A minibinder for mycothiol acetyltransferase

One glutamate, on a strand of bacterial mycothiol acetyltransferase, met a lysine, a tyrosine and an arginine of the 71-residue starting binder. All structures and binding effects described here came from prediction, not from laboratory tests.

Target sequence: MALRIREGEPKDAEAIARIHVRSWQAAYRGQLSDDYLDGLSVADRLEQHRTALENAGPYRTWVAEEDGRVVGFAVTGPSQDADADERTGELYAVYLDPDRYGRGIGKLLCDHALADLRERGFRAATLWVLETNERARRFYEREGWRPDGLSTRERIDCEFRPTVRYRIEL

Starting binder: SLFDEFKNGPPFKSENGVEAKISPSGKYFKVYPSGEEKEITYEEFKELLESFGDVDPDKVLLLYALYTLRR

Backbone model:
């Protein structure tokens, strides 16, 4: 009955992969092609997440667990952006099972992940989000993130799609 | 950086022109100098990266997973 945030473990890889695929399908339906979204593979994502959890280095995965089930996750670590210094972290992901939207779980995951970055000595964090992902952008802005003026184009589904960088001070 | 390599094309090359590639859907490929691509298993991909001599396969796979999460 309790919701808790804990560090992700390799055994969570399948749940994380399912949430990753379902979240993309929910967020990008109508923006990316149906063939691309319906072709996303949980099995392929499982391998990626398991490897990352087994060999995390300075990166952290946090999971939201509700009644023993993983319902969301967040991933943080050092920024890989060229303009980042060693005190700049990144929120690589905050994804929820779509059935769990609107219940404050995203905020709990994000707050926990940012608190960990702060405790580890990071002074700021960034994230990247597709320009057309209005739900995510509204969530991040509500949580205190702001665009920092940087944007780029990412190749997704055979097209270059605008992404924008957000920043928060820790 | 490896993120720039993932963004811009196949990221890894041997001295004899063979490349290692991960598709957007997360499948692993060996790419021959001819341009032919052969899908291979995770274990085969890791062995291919190891054969390049200057690549840490675990770091590559971690950074790829992070790259796919950005969005």

That glutamate was Glu154, and its binder partners were Lys7, Tyr67 and Arg71. The binder's third helix supplied much of the interface, setting Leu69 among target His20, His49, Phe73, Val75 and Ala93.

The first design carried E5Q/D58N/A65I/T68S. Binder Glu5 had no steady contact; in the third helix, Asp58 touched target Asn55, Ala65 touched Gln48, and Thr68 grazed His20, Trp24 and Gln48. With these mutations included, the binder was predicted to outbind the start, and it became the current lead. Ile65 now also reached target His49, Asn58 added Thr51, and Leu69 packed against Tyr95. Better filling of space may have helped, though no mutation was isolated.

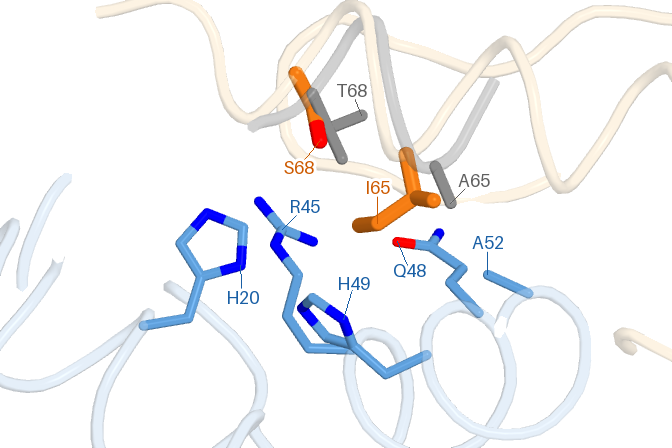
A65I and T68S near target His20, Gln48 and His49, with old side chains gray, new ones orange and target residues blue. Throughout, dashed lines are the polar contacts of just the one model drawn; the description keeps to bonds found in a majority of the models.

L62S/L66I/S68Q/L69F replaced Leu69, the lightly engaged Ser68, and leucines lying against target Ala52, Tyr59 and Tyr92. Predicted affinity diminished. Phe69 kept the leucine's partners and added Tyr92, while Ser62 exchanged Tyr59 for a hydrogen bond to the target's Thr51 backbone. Lost nonpolar packing or crowding by the ring could have been responsible.

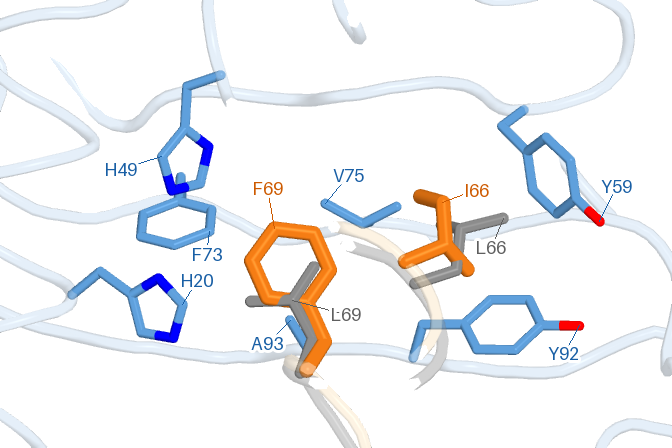
L69F and L66I among target His20, Tyr59, Phe73 and Tyr92.

The binder was next altered by F3H/N58H/I65L/R71F. Phe3 had touched target Gln80 and Tyr92; Asn58, Thr51 and Asn55; Ile65, Gln48 and His49; and the terminal Arg71, Trp24, Leu130, Glu154 and Ile156. The modelled grip loosened. His3 moved to target Trp128 and Glu154, while Phe71 packed much as arginine had but lost a backbone hydrogen bond to Leu130. Removing a positive charge beside Glu154 may also have mattered.

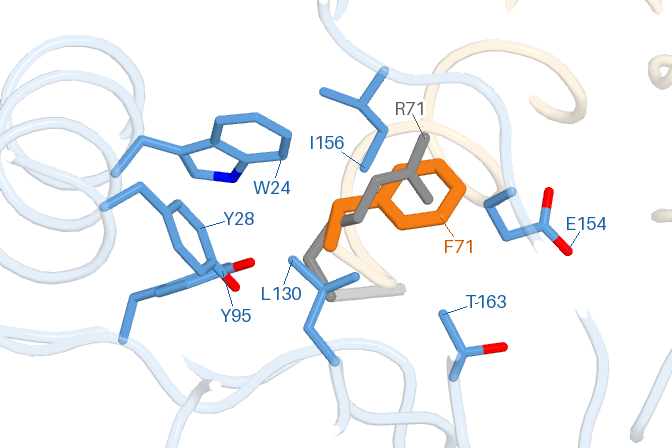
R71F among target Trp24, Leu130, Glu154 and Ile156.

L62F/Y64G/L66P/R70K changed helix residues resting on target Gln48, Ala52, Tyr59 and Tyr92, along with the arginine salt-bridged to Asp81 and Glu90. The computed outcome was a steep decline, and the binder could not be placed reliably. Glycine and proline both destabilize helices, so the third helix may have been disrupted.

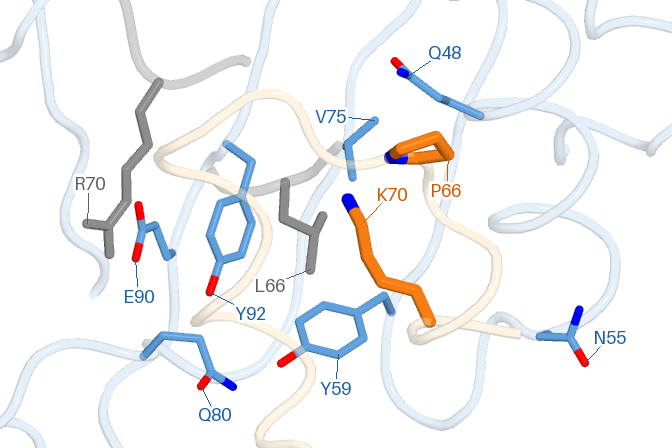
R70K and L66P, laid onto the earlier design's pose, near target Tyr59, Glu90 and Tyr92.

P24Q replaced a binder loop proline that brushed target Tyr36 and Arg155. Predicted affinity was similar, and the current lead stayed. The glutamine lay against Arg155, a contact apparently worth little.

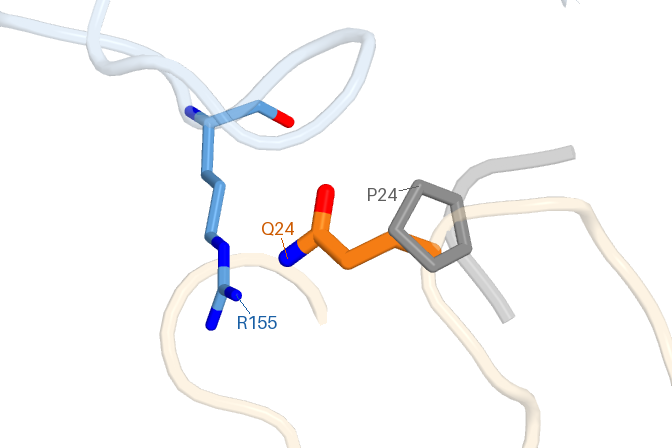
P24Q beside target Arg155.

L61I changed a third-helix leucine that touched target Thr51. This design outperformed the current lead in prediction and replaced it. Isoleucine kept Thr51 and also reached Gln48, suggesting that branching nearer the backbone fitted this target helix better.

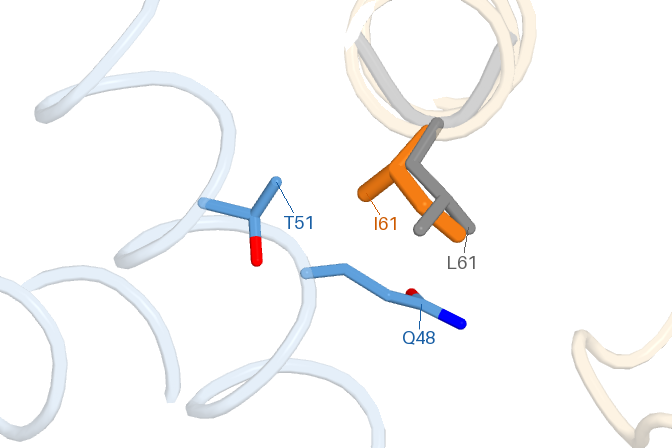
L61I beside target Gln48 and Thr51.

P10Q/L63H changed a loop proline without a steady partner and a third-helix leucine that grazed target Gln80. With both included, the binder was expected to outbind the current lead, and both were kept. Gln10 found no partner, and His63 only brushed target Tyr59 and Gln80, so the contacts did not explain the gain.

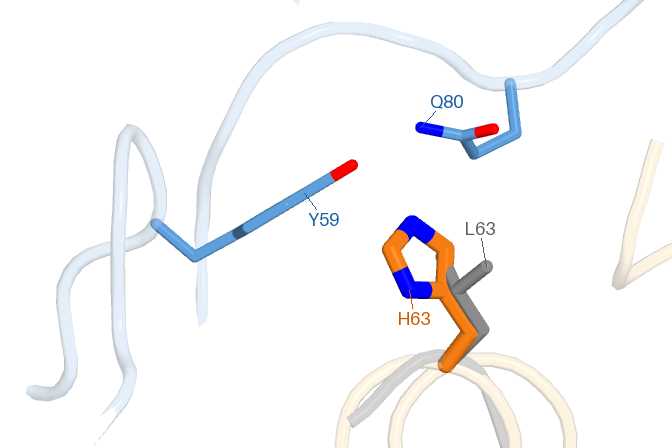
L63H near target Tyr59 and Gln80.

In K7H/P24A/L66S/Y67N, the outgoing Lys7 had skimmed target Thr152 and Glu154, and Pro24 had skimmed Tyr36; Leu66 had rested on Tyr59 and Tyr92, and Tyr67 had hydrogen-bonded to Glu154. Predicted affinity fell sharply. The binder shifted, Asn67 bonded to target Gln80 instead, and binder Phe3 lost its packing. Ser66 still met both tyrosines, but a small polar group probably covered their rings poorly.

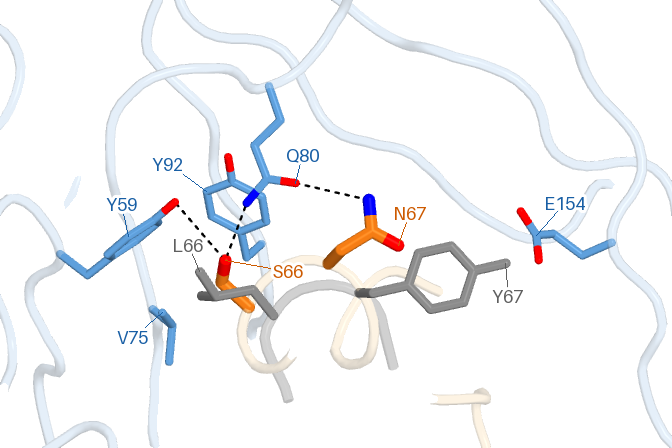
L66S and Y67N near target Tyr59, Gln80, Tyr92 and Glu154.

K38E/D54N/Y64F altered two binder residues lacking steady contacts and a third-helix tyrosine lying on target Gln48. The modelled grip tightened, and this became the current lead. Phe64 kept the same partner and the other two gained none, leaving the cause unresolved, although the hydroxyl appeared dispensable.

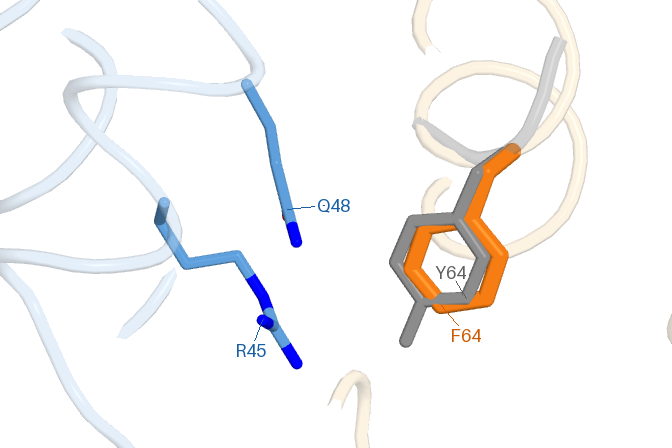
Y64F beside target Arg45 and Gln48.

F3L/K7A/N58L/I61F changed first-helix residues touching target Gln80, Tyr92, Thr152 and Glu154, and third-helix residues touching Gln48, Thr51 and Asn55. The result was a large decline in predicted binding. No dependable arrangement emerged, so contacts could not identify the cause.

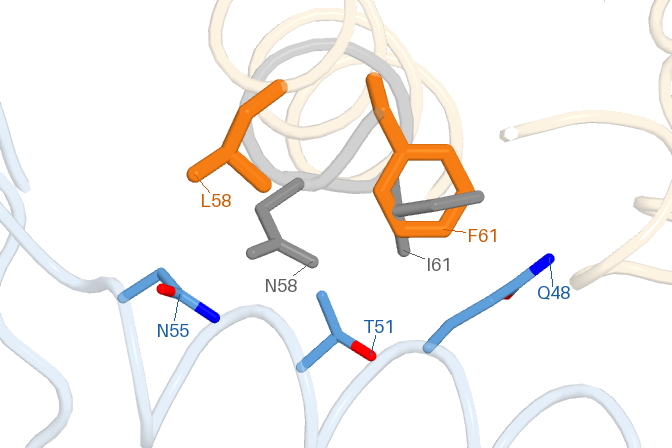
N58L and I61F near target Gln48, Thr51 and Asn55.

I65Q replaced the isoleucine lying against target Gln48 and His49. Computed affinity was lower. Glutamine kept both partners, added Ala52 and hydrogen-bonded to His49, but that bond perhaps failed to repay the cost of stripping water from an amide.

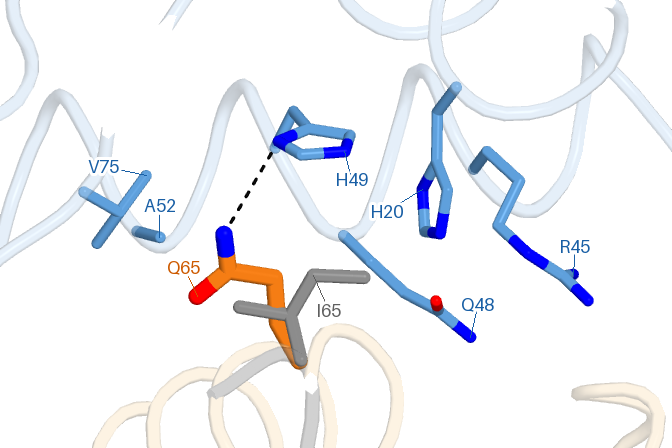
I65Q among target Gln48, His49 and Ala52.

I65L exchanged the same isoleucine for its isomer. The design matched the current lead in prediction and was not adopted. Leucine still touched target Gln48 and His49, although binder Leu69 lost His49. Similar size and nonpolar character seemed sufficient.

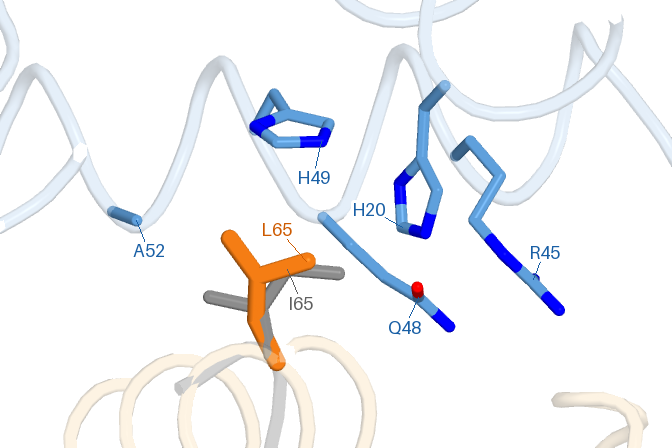
I65L beside target Gln48 and His49.

L62P/L69V replaced the leucine on target Ala52 and Tyr59 and the leucine in the pocket around Phe73. With this pair included, the binder was predicted to fall far short of the current lead. Its position shifted: Pro62 met target Asn55, and Val69 packed only against His20 and Tyr92, keeping the backbone bond to Tyr95. Valine may have been too short, or proline may have distorted the helix.

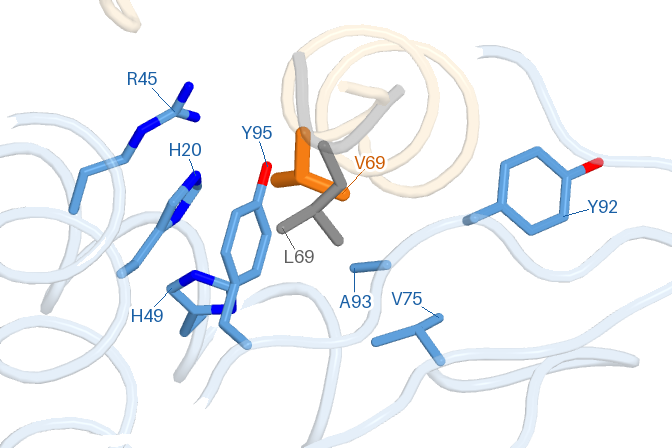
L69V among target His20, His49, Val75 and Tyr95.

S25D/N58E changed a loop serine, which touched target Tyr36 and bonded through its backbone to Arg45, and the asparagine on Thr51 and Asn55. Predicted affinity diminished. Asp25 kept the backbone bond but lost Tyr36, while Glu58 retained both partners, so the contacts gave no clear cause.

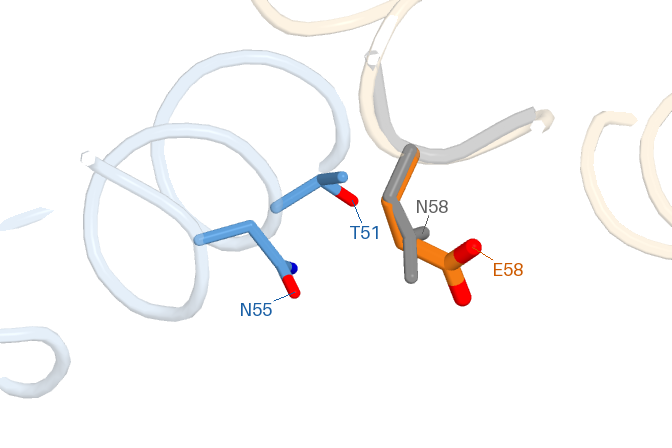
N58E beside target Thr51 and Asn55.

The binder was then altered by S25D alone, at that same serine beside target Tyr36 and Arg45. Its modelled grip remained about as it was, and the mutation was not kept. Aspartate only grazed Arg45, suggesting that these contacts mattered little and that the preceding loss came from N58E, alone or through the combined negative charge.

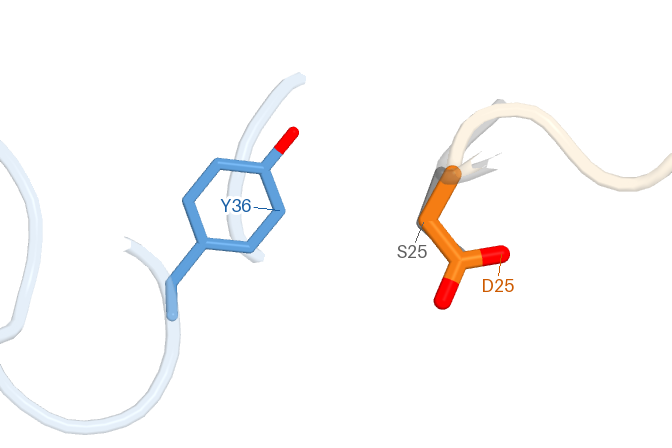
S25D near target Tyr36.

I65Y put an aromatic ring in place of the isoleucine on target Gln48 and His49. The computed outcome was a severe decline. Tyr65 touched His49 and Ala52 but left Gln48, while binder Leu69 traded packing on target His49 and Tyr95 for Tyr92. The ring was probably too bulky and disturbed its neighbor one helical turn away.

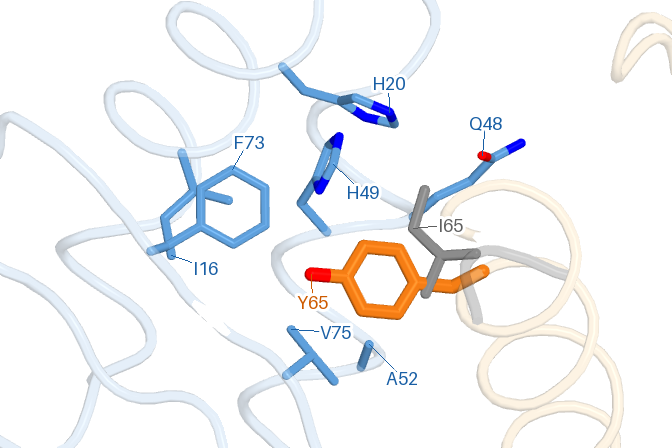
I65Y among target His20, Gln48, His49 and Ala52.

The best design combined E5Q/P10Q/K38E/D54N/D58N/L61I/L63H/Y64F/A65I/T68S. It was predicted to bind far better than the start, with a confidently modelled interface.

Final binder: SLFDQFKNGQPFKSENGVEAKISPSGKYFKVYPSGEEEEITYEEFKELLESFGNVDPNKVILHFILYSLRR

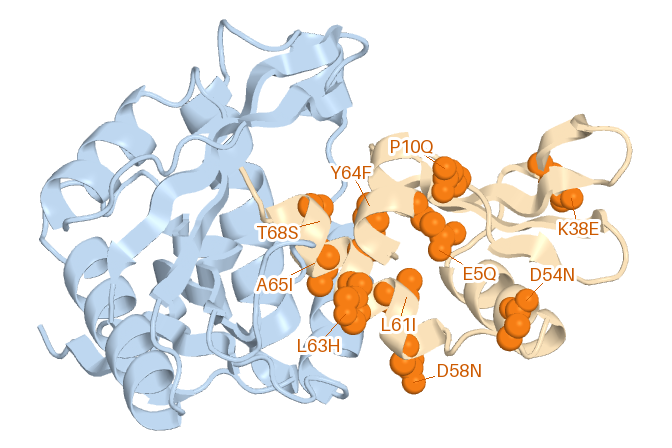
The final complex, with the target pale blue, the binder pale orange and side chains that differ from the start as orange spheres.

The predictions favored an intact third helix with a largely nonpolar face: Ile61, Phe64 and Ile65 around target Gln48, Leu62 and Leu66 against Tyr59, and Leu69 in the pocket lined by His20, Phe73 and Val75. The clearest preferences were for isoleucine over leucine at binder position 61 and for a medium aliphatic side chain at 65. Support elsewhere was less direct, but the best design held a neutral Asn58, laid Phe3 on target Gln80 and Tyr92, paired Arg70 with target Asp81 and Glu90, and surrounded target Glu154 with Lys7, Tyr67 and Arg71. The predictions disfavored glutamine or tyrosine at 65, as well as combinations that put proline or glycine in the helix, shortened its leucines, or replaced the residues facing the target's acidic groups.